Biochemist: The target is the bacterial ATP synthase epsilon chain: MRSFPLHIVSQDKEVLSTEVESVTIPTGEGEITVLYKHVPLFTKVTTGQLVYRTSGEEVSVVVSNGFANVAPSGAVTVLVDSGVLARDISVEKAEAAIQAAHETMKKTRDQRELLLAEASLRQAMMEVKVAQKTRKTRI

The starting minibinder is: MTRRERLQRQHRWFSRLLDAARGELARLTREARGRRGERAARNMQEEVDDFAAVTARIARKVEEAQ

Folding the sequences together gives this model.
């Protein structure tokens, strides 16, 4: 299978850098799948599950809002506020984040803080969902 | 890898995507037709401005790092 570079990057770290055969990216217009020799593309990424395939294996990454770019070279860069490999998700931390977001939403009247808490809640809930699914398949 | 080197690498990634975003904005601006096209260009301009601000913040952190 022909492959191309995939980089998933956040503001504070490189989440992933590897060669892949395909990547499916959650976008505002639905999911898009990038294969070898995909045309150049720039698009917005929405919170959800990004899936890439390498060496016949599918790997899931939970990503937040961000952007994706397919360069003329074929390299794909996904820049997000946060990203985590499904196998690296701490369910305990994600569940704690859910509870913290709920507490913030109950106590604050600040609209900005409510929006940030809602985004954190959405991310953490996705992490729990994906981590539980991944744990079952690994056995 | 030092903190400065890690920040420099992050800055390079953000700069590359900022360049790509500016290219898309230029395309949308040239090809804008009607209110829908103009709204798309305006929305993209706002995203580019936010992205540029983040990129600039990382550049300042690089200058401050030892």
């Amino acid at each position: 299978m022909r492959s191309f570079p995939l980089h998933i990057v956040s503001q504070d770290k490189e989440v992933l850098s590897t060669e892949v055969e395909s990547v499916t990216i959650p976008t505002g217009e639905g999911e898009i799948t990038v294969l070898y020799k995909h045309v150049p593309l720039f698009t917005k990424v929405t919170t959800g599950q990004l899936v890439y395939r390498t060496s016949g294996e599918e790997v899931s990454v939970v990503v937040s809002n961000g952007f994706a770019n397919v360069a003329p070279s074929g390299a794909v860069t996904v820049l997000v506020d946060s990203g985590v490999l499904a196998r690296d998700i701490s369910v305990e931390k994600a569940e704690a984040a859910i509870q913290a977001a709920h507490e913030t939403m109950k106590k604050t009247r600040d609209q900005r803080e409510l929006l940030l808490a809602e985004a954190s809640l959405r991310q953490a809930m996705m992490e729990v969902k994906v981590a539980q699914k991944t744990r079952k398949t690994r056995i | 890898m030092t903190r400065r080197e890690r920040l420099q690498r992050q800055h390079r990634w953000f700069s590359r995507l900022l360049d790509a975003a500016r290219g898309e904005l230029a395309r949308l601006t040239r090809e804008a037709r009607g209110r829908r096209g103009e709204r798309a260009a305006r929305n993209m301009q706002e995203e580019v401005d936010d992205f540029a601000a983040v990129t600039a913040r990382i550049a300042r952190k690089v200058e401050e790092a030892q």

Structural biologist: All the structures and binding outcomes here are computed estimates, and none has been measured.

Biochemist: What does the binder replacement Q10V do?

Structural biologist: Predicted binding is much stronger, making this the current lead. Glutamine hydrogen-bonds to the backbone of target S10 and K13; valine instead nestles against V9, Q11 and K13. Binder R6 also gains contact with target K13, and binder W13 a hydrogen bond to target E14. The closer fit probably outweighs the lost bonds.

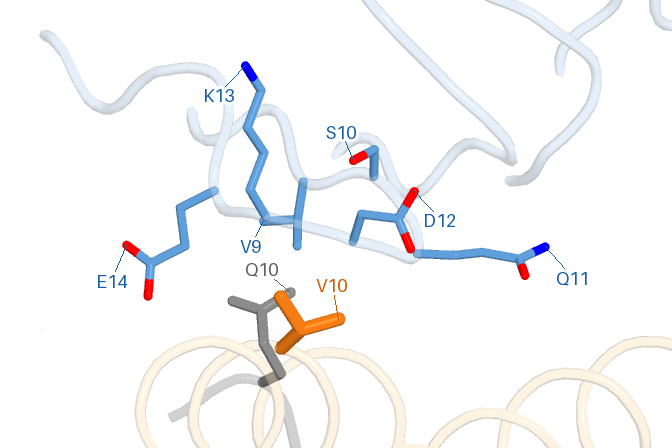
Q10V beside target V9 through E14, with the old side chain gray, the new one orange and target residues blue. The close-ups each come from a single predicted structure, whose polar contacts are dashed; a bond that most other predictions lack is treated as absent in the text.

Biochemist: And F14Y?

Structural biologist: The prediction is about level, so phenylalanine stays. Tyrosine keeps target L79 but trades contacts with S10 and Q11 for a hydrogen bond to the V80 backbone, apparently an even exchange.

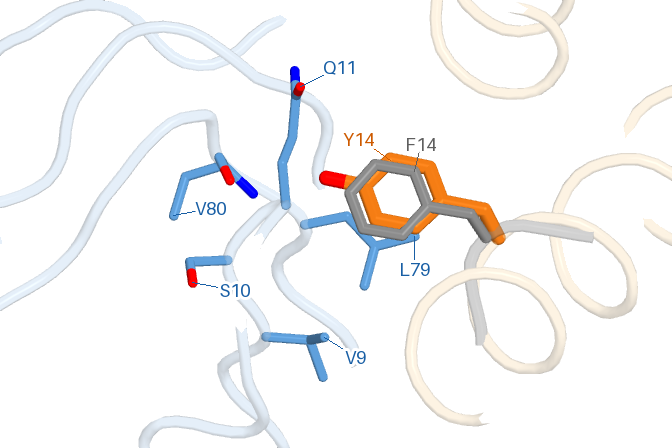
F14Y near target S10, Q11, L79 and V80.

Biochemist: What about I58L, on the second helix?

Structural biologist: It makes little predicted difference, and isoleucine remains. Isoleucine rests against target Q11 while leucine only grazes it, suggesting that this contact matters little.

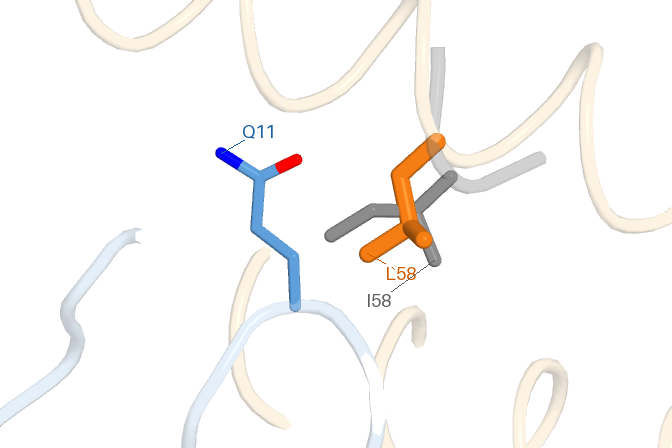
I58L beside target Q11.

Biochemist: How does F14M fare, on the first helix?

Structural biologist: It falls far behind in the prediction. The ring lies against target S10, Q11 and L79, whereas the methionine variant cannot be placed reliably. A flexible chain may be a poor substitute for that flat surface.

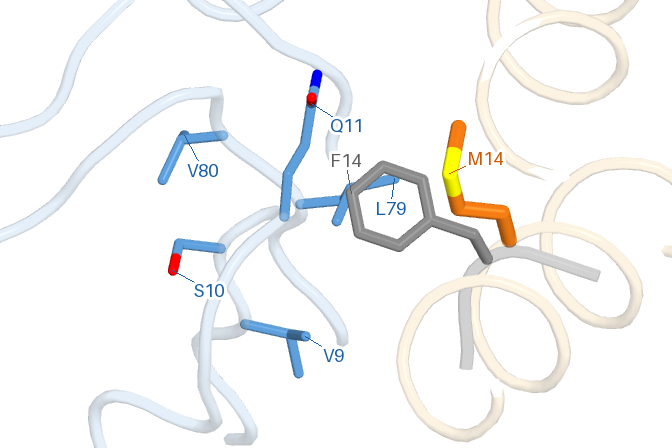
F14M with target S10, Q11 and L79.

Biochemist: And F14N?

Structural biologist: Predicted binding is much weaker, again without a dependable bound arrangement. Small, polar asparagine is probably ill suited to covering the hydrophobic target L79.

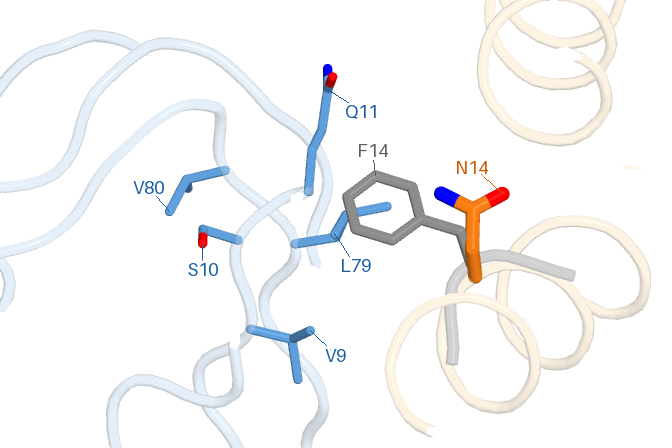
F14N near target S10, Q11 and L79.

Biochemist: What happens with V10A?

Structural biologist: It is expected to hurt badly. Alanine retains target Q11 but loses V9 and K13, and the contacts that binder R6 and W13 gain with valine disappear. A lone methyl group seems too small to support this patch.

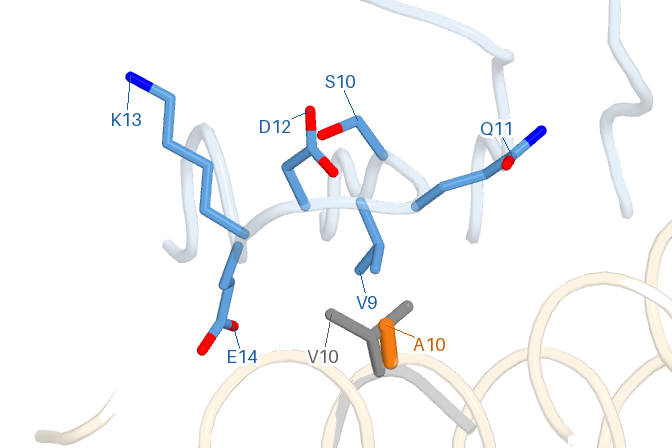
V10A beside target V9, Q11 and K13.

Biochemist: And the F14V variant?

Structural biologist: It underperforms severely in silico. Of the ring's target partners, valine reaches only L79. Binder W13 also loses packing against target E14 and T77, and binder L17 against target L79, so the ring may help seat its neighbors.

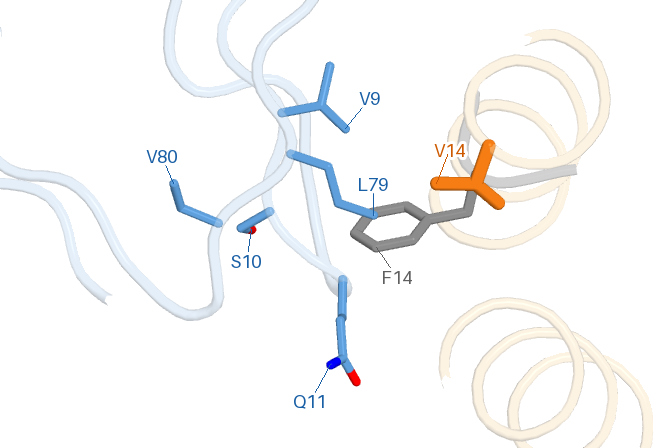
F14V with target S10, Q11 and L79.

Biochemist: What does W13E do?

Structural biologist: The predicted effect is negative. Tryptophan spans the target's strand residues H7, V9, E14 and T77, hydrogen-bonding to E14. Glutamate merely brushes target V9, T77 and L79, and its charge may also be unwelcome near E14.

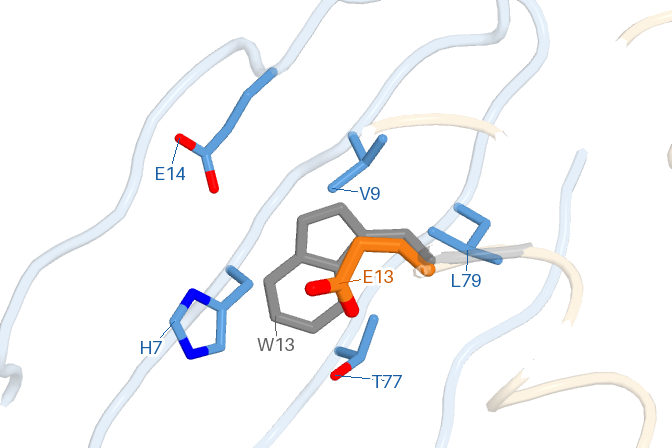
W13E among target H7, V9, E14, T77 and L79.

Biochemist: How about F14L?

Structural biologist: It comes out far behind the current lead in the prediction, with no trustworthy pose to inspect. Hydrophobicity alone seems insufficient against target S10, Q11 and L79, since only aromatic tyrosine matches phenylalanine among these variants.

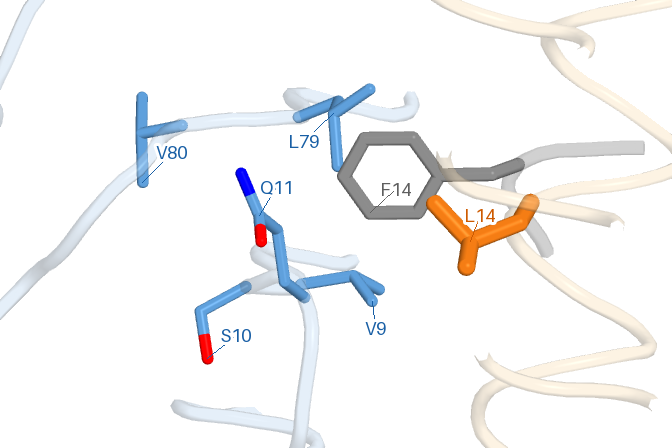
F14L near target S10, Q11 and L79.

Biochemist: And V10L?

Structural biologist: Predicted binding is weaker. Leucine touches target D12 and K13, giving up V9 and Q11, and binder R6 loses its hydrogen bond to target D12. Binder A20 and E24 gain contact with target F42, apparently too little to compensate. Valine's compact shape probably fits better.

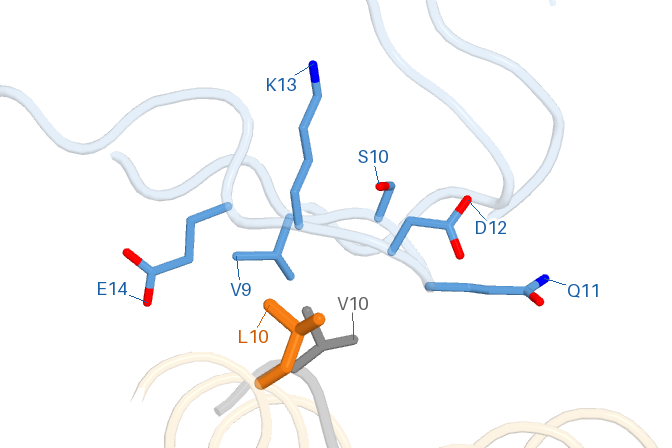
V10L beside target V9, Q11, D12 and K13.

Biochemist: What about R57I, on the second helix?

Structural biologist: The predicted effect is strongly negative. Arginine only skims target Q11, and the isoleucine variant has no reliable pose, so the contacts don't explain a loss this large.

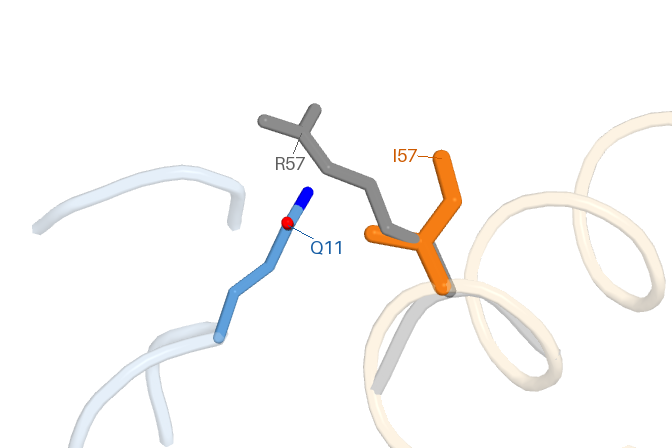
R57I near target Q11, with the variant overlaid on the earlier design's pose.

Biochemist: How does F51L compare?

Structural biologist: It outperforms the current lead in silico and takes its place. Phenylalanine contacts target F67 and L79; leucine contacts F42 and F67. A smaller hydrophobic side chain may sit more comfortably beside those two rings.

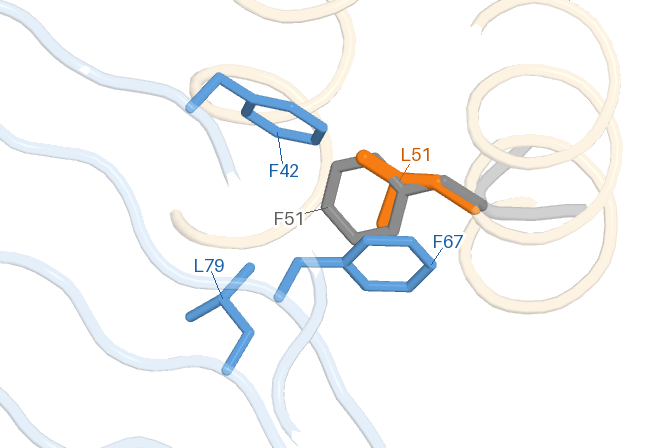
F51L among target F42, F67 and L79.

Biochemist: And L51A?

Structural biologist: Predicted binding is essentially unchanged, so leucine is kept. Alanine holds target F67 but loses F42, while binder L17 loses target N69 and binder E47 loses target F67. Shedding phenylalanine's bulk may therefore matter more than leucine's particular contacts.

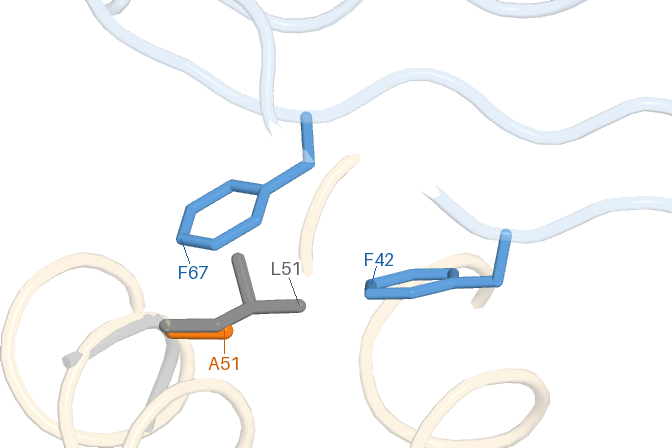
L51A beside target F42 and F67.

Biochemist: What does R6M do, early in the first helix?

Structural biologist: It is expected to hurt. Methionine still leans on target K13 but cannot supply arginine's hydrogen bond to the D12 backbone. A hydrogen bond from binder R57 to target Q11 goes too, and these polar losses plausibly explain the decline.

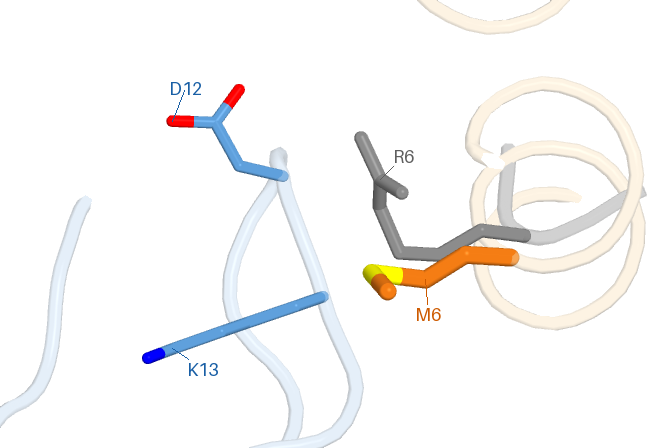
R6M with target D12 and K13.

Biochemist: And E47F, on the second helix?

Structural biologist: It comes out far ahead in the prediction and becomes the current lead. Glutamate lies against target K44 and F67; phenylalanine keeps both and adds F42 and T43, probably burying more of this aromatic patch. Binder A20 and E24 also gain target F42, and binder D50 gains packing against target K44. Binder F14 does lose target S10, and binder R57 its hydrogen bond to target Q11.

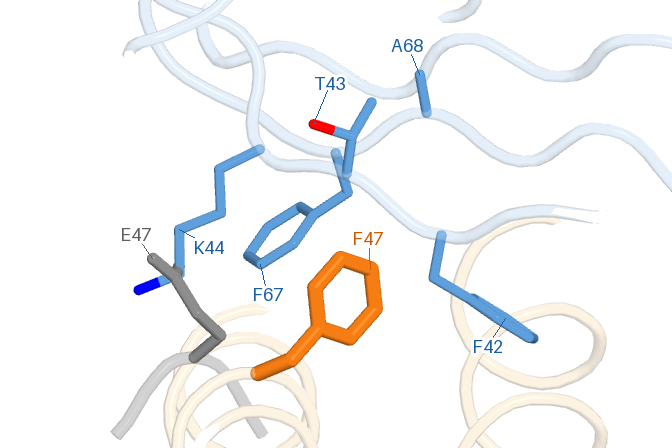
E47F among target F42, T43, K44 and F67.

Biochemist: What about F47I?

Structural biologist: The two are roughly tied in silico, and phenylalanine stays. Isoleucine reaches the same four target residues, suggesting that hydrophobic bulk suffices without a ring. Binder F14 regains target S10, while binder D50 and V54 lose packing against target K44 and F67, respectively.

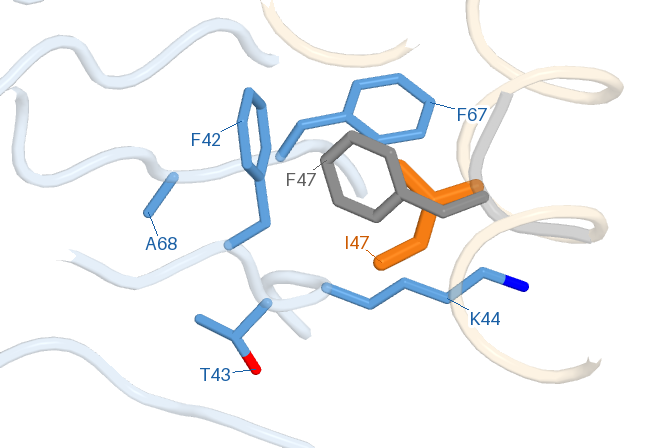
F47I with target F42, T43, K44 and F67.

Biochemist: Which design ranks highest overall?

Structural biologist: The one carrying Q10V+F51L+E47F, with a confidently modelled interface and much stronger predicted binding than the start: MTRRERLQRVHRWFSRLLDAARGELARLTREARGRRGERAARNMQEFVDDLAAVTARIARKVEEAQ

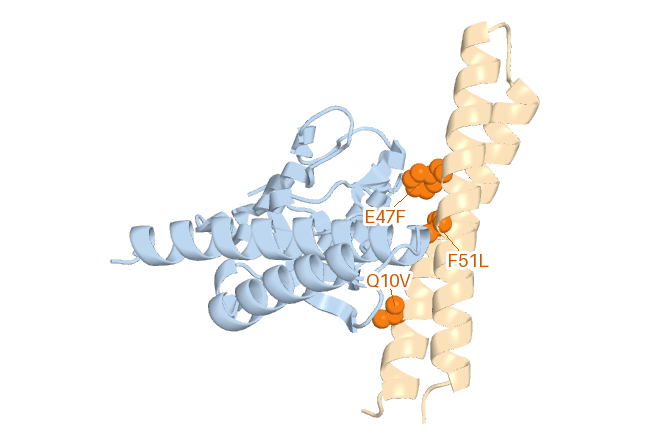
The whole final complex, with the target pale blue, the binder pale orange and side chains that differ from the start as orange spheres.

Biochemist: So what does this target want from a binder?

Structural biologist: The predictions favor well-fitted hydrophobic side chains across its strands. On the binder's first helix, that means valine at 10 against target V9, Q11 and K13, tryptophan at 13 over target H7, V9, E14 and T77, and phenylalanine or tyrosine at 14 against target L79. Arginine at binder position 6 adds a hydrogen bond to the target's D12 backbone.

On the second helix, they favor phenylalanine or isoleucine at 47, covering target F42 and F67, with leucine or alanine at 51. Binder position 58 accepts either isoleucine or leucine.

They disfavor, in the binder, a nonaromatic residue at 14, glutamate at 13 or 47, alanine, leucine or glutamine at 10, methionine at 6 and phenylalanine at 51. Isoleucine at 57 is also strongly disfavored, though the reason is unclear.